Stepwise changes to a minibinder for a bacterial transcriptional repressor

The target was a transcriptional repressor from Candidatus Magasanikbacteria bacterium.

Target sequence, possibly one domain of the protein: MSNLESLKQAGYKLTPVRKTICDQIEKLDGIFCAKQIIKKLPKIDRVSIYRNLELLETLKLIRPAINIKNEQFYEKNNNEHHHHHIVCTECLETECINCTEPKIKQTKKFTNLNHLLIFTGICHKCI

Starting binder sequence: GQYLEAQVYMDLEEKDGKPVSVSEVRVRTVPLDDGTVTVTMIYMPSKRQLIIIITPNREVTLEEAEKIVEEAFEEAVEFLDDLN

All structures and binding outcomes described here came from a model, and none was measured.

Step 1 made the swaps D11G and E14P in the starting binder, which served as the first reference. Predicted affinity stayed about level, and neither was kept. In the binder's first strand, glycine gave up the salt bridge from D11 to target R63 but preserved a backbone hydrogen bond with target N114. Proline, in the following loop, loosened a contact with target F110. These losses were apparently tolerable or offset.

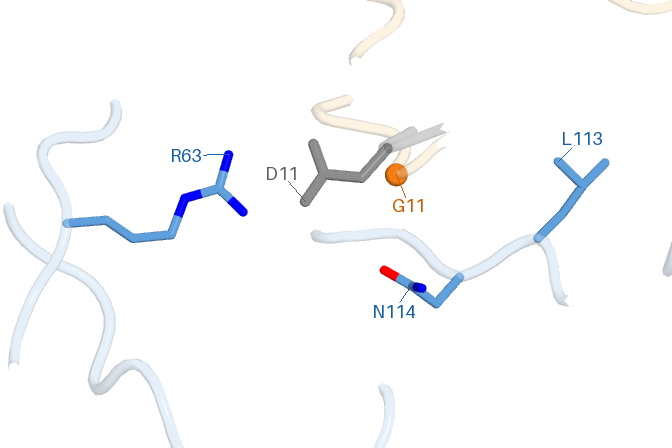
D11G near target R63, L113 and N114, with the old side chain in gray, the new in orange and target residues in blue. Dashes in these pictures mark polar contacts in a single prediction; the description keeps to bonds found in a majority of the models.

Step 2 tried Q7R and V20P. Computed binding hardly moved, so the reference stood. Like glutamine, arginine lay against target I66 and paired with the backbone of target I118, a bond that needs no particular side chain. Binder position 20 shifted its contact from target F110 to neighboring K109.

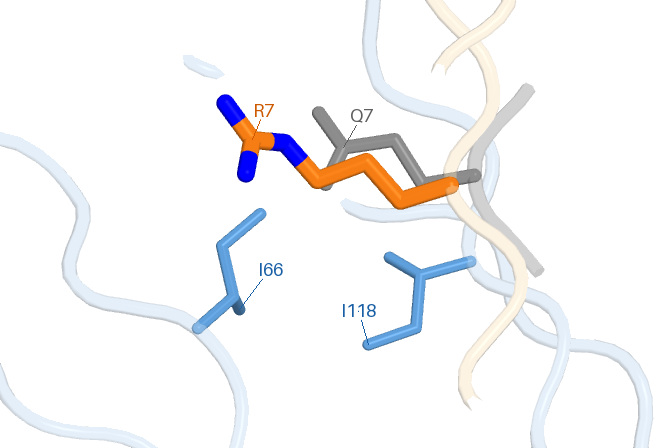
Q7R beside target I66 and I118.

Step 3 combined M10F, L12E, K15A and D82N. By the model, this design was far less likely to bind, and it was dropped. The binder adopted a different pose. Its L12 had rested against target F110 and N112, and its K15 had hydrogen-bonded to target Q106, T107 and K109; neither replacement held a steady contact. Losing this loop's grip was a plausible cause, though no swap was isolated.

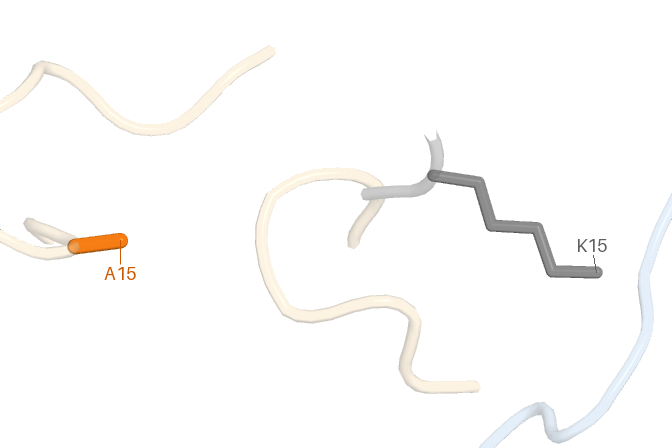
K15A, with the old binder laid onto the new pose and no target residue near enough to draw.

Step 4 introduced Y9F and E66Q. Predicted affinity was higher, and this design became the reference. Phenylalanine kept tyrosine's backbone pairing and packing with target L116, while glutamine, in the binder's helix, stayed against target F119. The unchanged contacts did not explain the gain, although removing a hydroxyl and a charge beside hydrophobic residues may have made burial easier.

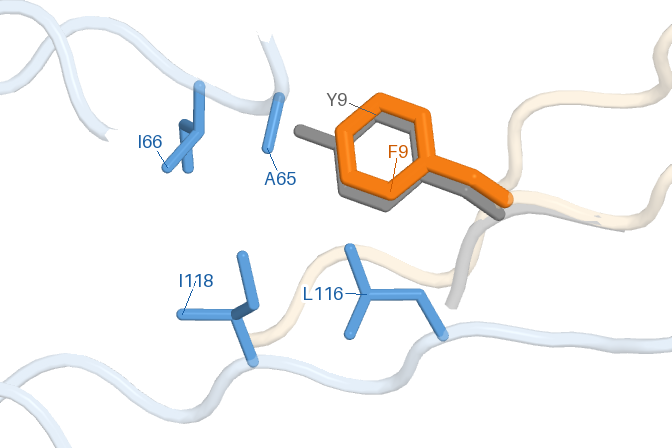
Y9F among target A65, I66, L116 and I118.

With L12A and D81N in step 5, computed binding went down, and the pair was discarded. Alanine still reached target F110 but no longer N112, and nearby binder D11 lost contacts with target L113 and N114. Asparagine preserved the hydrogen bond to the backbone of target K108, making the shortened leucine the likelier cause.

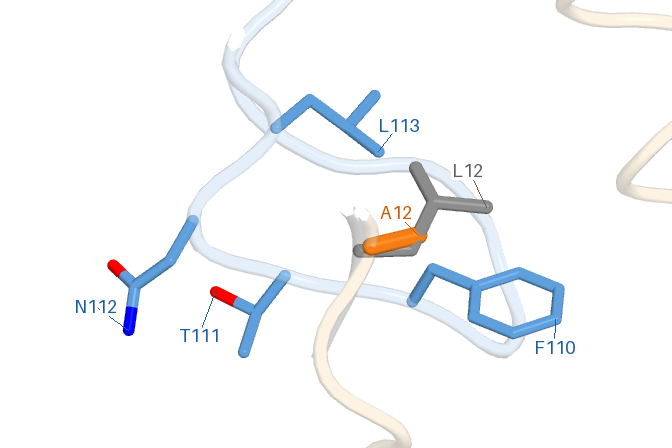
L12A beside target F110, T111, N112 and L113.

Step 6 paired A6D with K15E. Predicted affinity was much lower, and the reference was retained. The pose changed, leaving neither position in steady contact. Binder A6 had sat against target F119, where a carboxylate would probably be costly to bury, and binder K15 had held the target loop around K109. Either swap could have dislodged the binder.

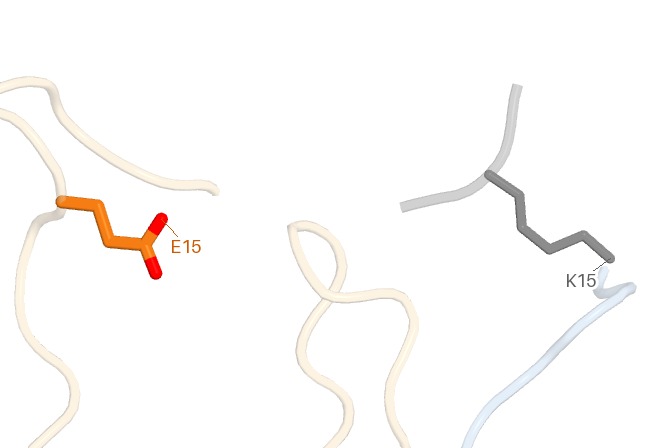
K15E, with the old binder superimposed on the new pose and no target residue within drawing range.

Step 7 brought in E5N, M10I, E14P and K18V. The design was more likely to bind, by the model, and became the reference. Asparagine kept the backbone pairing with target T120, isoleucine lay against target L113 instead of N112, proline touched target F110, and valine made no steady contact. Binder V8 also gained contact with target H115, while the binder's N-terminus lost some bonds. A better hydrophobic match at position 10 was plausible, but the gain belonged to the group.

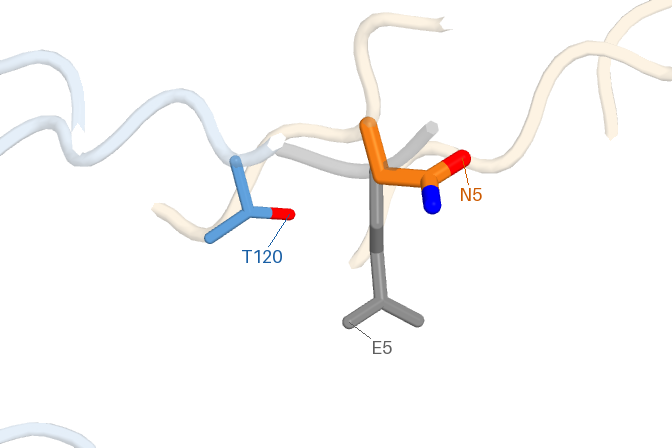
E5N next to target T120.

In step 8, Q7S and D11E lowered predicted affinity and were left behind. Serine maintained the backbone bond to target I118 but lost the contact with target I66. Glutamate retained the salt bridge to target R63. The cost may have come from lost packing or from accommodating a longer acidic side chain.

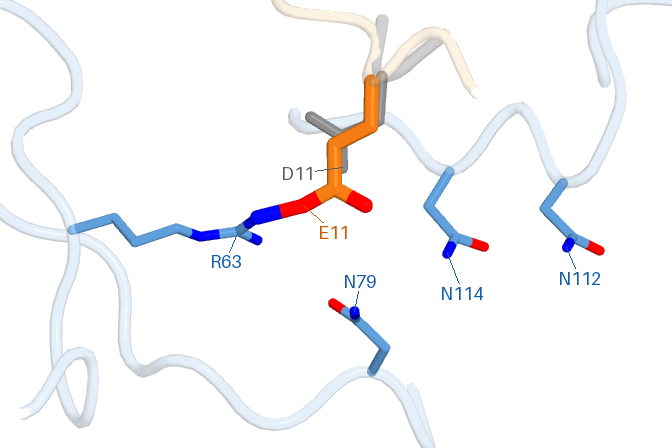
D11E with target R63, N79, N112 and N114.

Step 9 tested Q7T and Q49R. Computed binding was essentially unchanged, as was the reference. Threonine, a methyl group larger than serine, kept the contact with target I66. Arginine, in the binder's fourth strand, formed a salt bridge with target E75 and a hydrogen bond to the backbone of target P64, but also approached target R63. Repulsion between the arginines may have canceled the attractions.

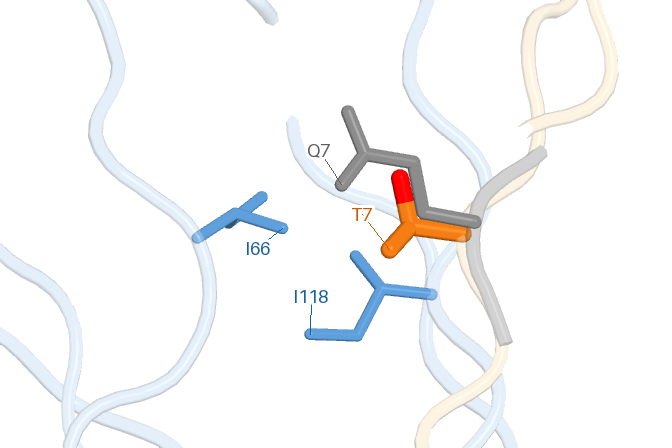
Q7T beside target I66 and I118.

Step 10 made the swaps Y3T, E13L, Y43S and N84L. Computed binding fell steeply, and none was kept. Leucine at position 13 could not repeat glutamate's hydrogen bond to target N112, and serine in the binder's third strand lost tyrosine's contact with target F110. Binder P14 also parted from that ring. Positions 3 and 84 only grazed the target before and after, so they seemed less likely causes.

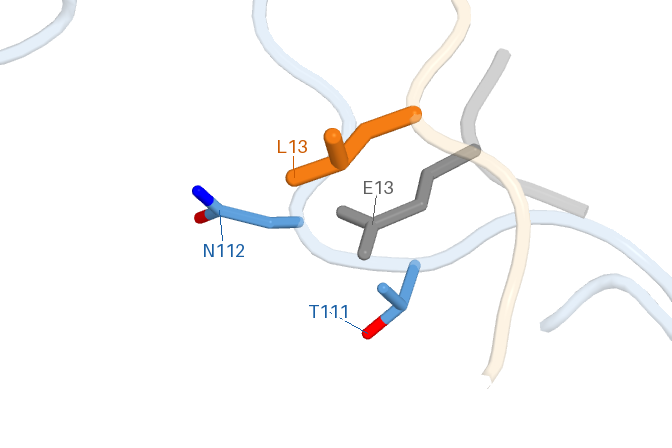
E13L near target T111 and N112.

After Y3L, P14N and L80A in step 11, the binder was less likely to bind, by the model, and the reference held. Alanine in the helix still touched target F110 but lost T107, while binder positions 14 and 43 both loosened from F110. Thinner packing around this ring may have outweighed the backbone bonds regained near the binder's N-terminus.

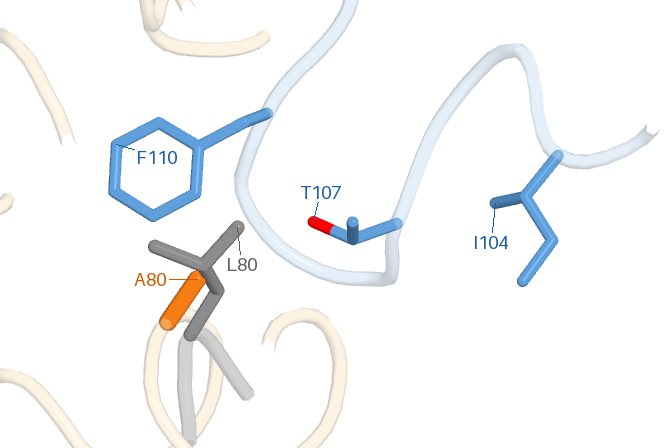
L80A with target I104, T107 and F110.

Step 12 combined K15E, V77A and L83Q. Predicted affinity was far lower, and the design was set aside. Lysine had stretched along the target from T107 to T111, whereas glutamate touched only target K109 and lost the hydrogen bonds. Alanine exchanged target I104 and T107 for K105, and glutamine lost target F110. Several holds on one target loop thus disappeared together.

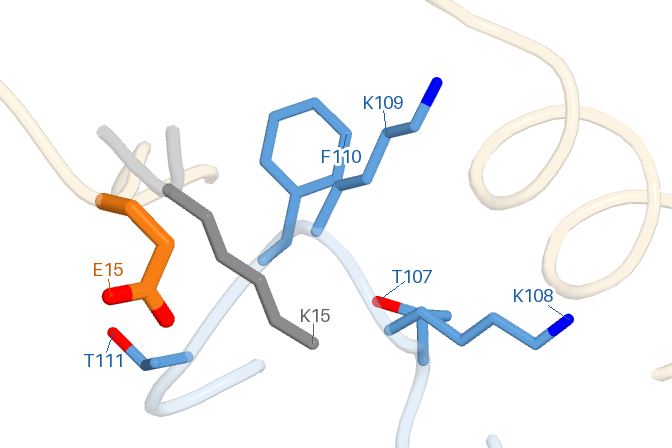
K15E alongside target T107, K108, K109, F110 and T111.

Step 13 tried Q2R and D11S. Computed binding went down, so neither was carried forward. Binder position 2 remained peripheral, while serine kept the backbone bond to target N114 but lost the salt bridge to target R63. That loss was at most a partial explanation, since glycine had been tolerated here in step 1, in a different background.

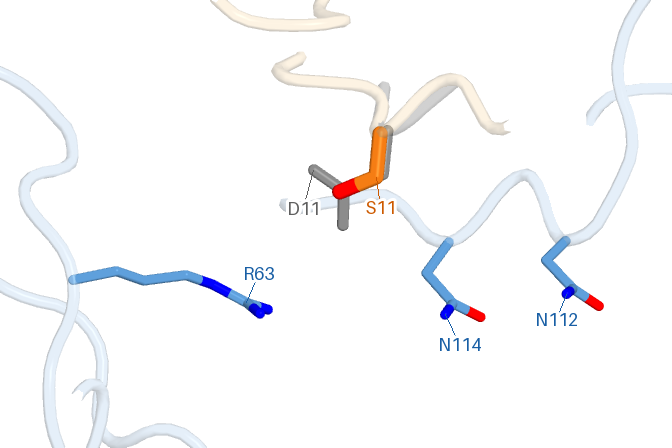
D11S near target R63, N112 and N114.

Y3R, E13T and K15L followed in step 14 and left predicted affinity about the same, with no change of reference. Arginine scarcely met the target, and threonine lost the hydrogen bond to target N112. Leucine kept the backbone pairing with target K109 and lay against target Q106, F110 and T111. This suggested that lysine's hydrocarbon stem mattered more than its positive charge.

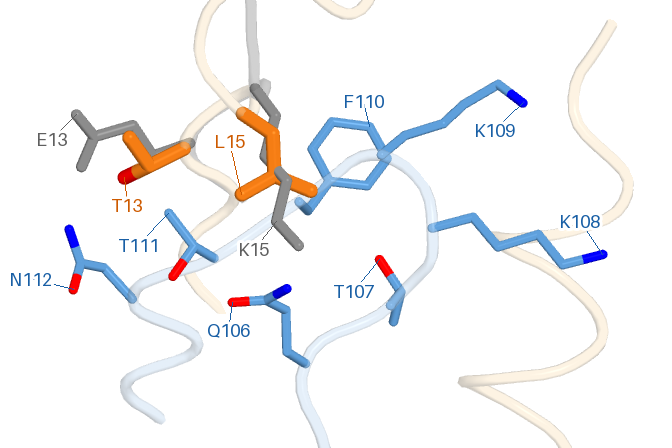
K15L and E13T along target Q106 through N112.

Step 15 introduced N5M, D11Q, E13L and P19M. The model found this design less likely to bind, and it was dropped. Backbone pairing survived at binder positions 5, 11 and 13, and position 19 still had no steady contact. The salt bridge to target R63 and the hydrogen bond to target N112 both vanished, and their combined loss may have mattered.

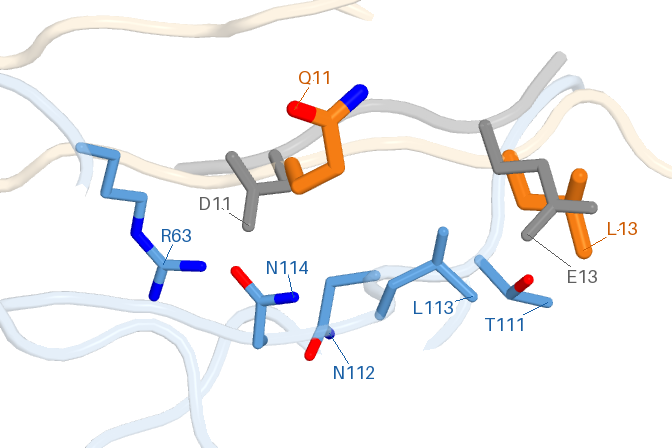
D11Q and E13L with target R63 and T111 through N114.

Step 16 tested F9N, L62F and D81E. Computed binding held roughly steady, and the reference remained. Asparagine traded packing against target I66 and L116 for a hydrogen bond to the backbone of target A65. Phenylalanine at position 62 lost target I97 and F119, while glutamate kept the bond to target K108 and added contacts on either side. Gains and losses may have balanced.

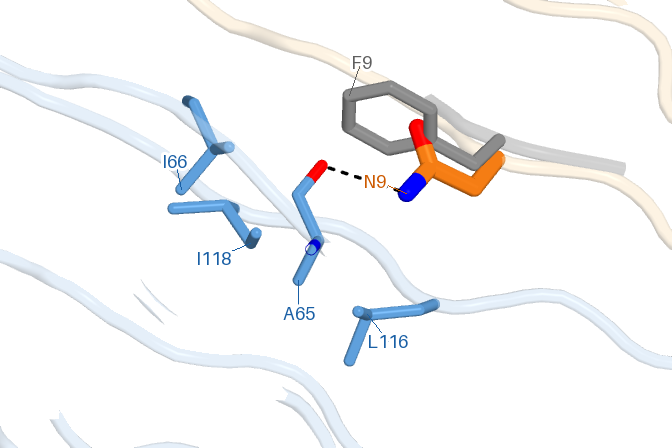
F9N among target A65, I66, L116 and I118.

Step 17 made the swaps Q7T, K47E and E70G. Predicted affinity rose, giving a new reference. Threonine preserved the contacts with target I66 and I118, position 47 had no steady contact before or after, and glycine largely withdrew from target P102. Elsewhere, binder F9 gained target A65 and binder V20 gained target K109, but both contacts had also appeared in designs that scored lower. The contacts did not explain the improvement.

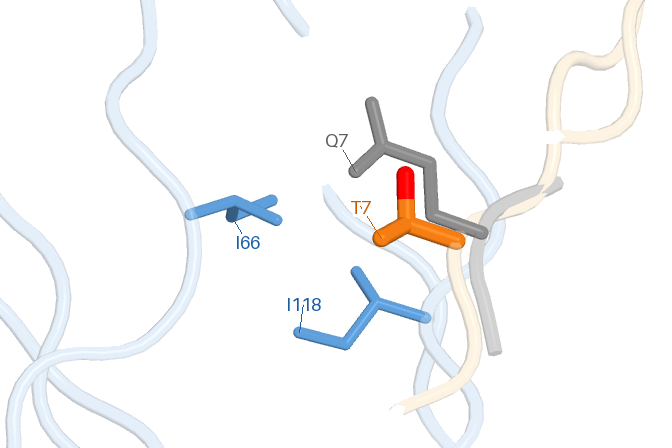
Q7T with target I66 and I118.

Step 18 combined D11N, F73L and D81F. Computed binding dropped sharply, and the reference stood. Asparagine reduced the salt bridge with target R63 to a hydrogen bond. In the helix, leucine lost target K103, and phenylalanine could not replace aspartate's hydrogen bond to the backbone of target K108. Their separate costs were unresolved.

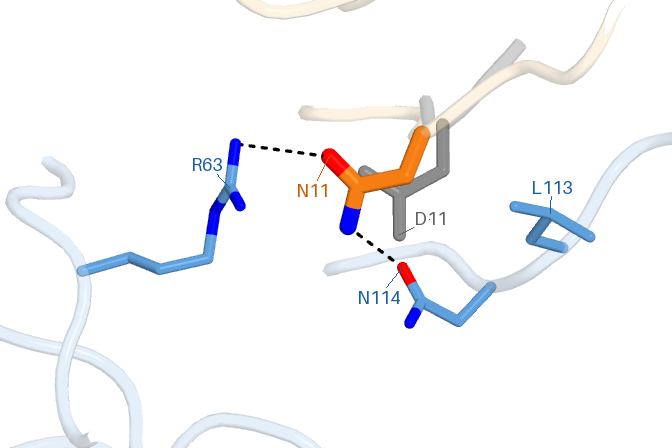
D11N near target R63, L113 and N114.

The best design came from step 17 and carried E5N, Q7T, Y9F, M10I, E14P, K18V, K47E, E66Q and E70G. Its predicted affinity was far higher than that of the starting binder, and the model was confident in its interface.

Final binder sequence: GQYLNATVFIDLEPKDGVPVSVSEVRVRTVPLDDGTVTVTMIYMPSERQLIIIITPNREVTLEEAQKIVGEAFEEAVEFLDDLN

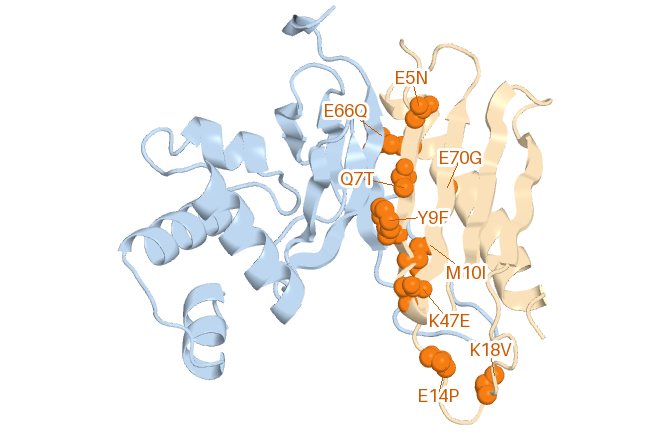
The whole final complex, with the target in pale blue, the binder in pale orange and side chains that differ from the start as orange spheres.

The predictions favored a binder that paired its backbone with the target, through binder positions 5, 7, 9, 11, 13 and 15 opposite target T120, I118, L116, N114, T111 and K109. Along this edge they favored a side chain at 7 able to reach target I66, and phenylalanine at 9, although asparagine was tolerated. Aspartate at 11, facing target R63, was the safest choice, since only the glycine variant avoided a decline.

The favored designs also covered the target's hydrophobic side chains. Binder L12, K15, V20, L80 and L83 surrounded target F110; binder I10, F73 and V77 met target I104; and binder A6, L62, A65, Q66 and V69 lay against target F119. Lysine or leucine suited position 15, and an acidic residue bonding to the backbone of target K108 suited position 81. The predictions disfavored designs with acidic residues at 6, 12 or 15, alanine at 12, 15, 77 or 80, leucine at 13, serine at 43 or phenylalanine at 81. Because every step changed several residues, each of these preferences remained an inference from combinations.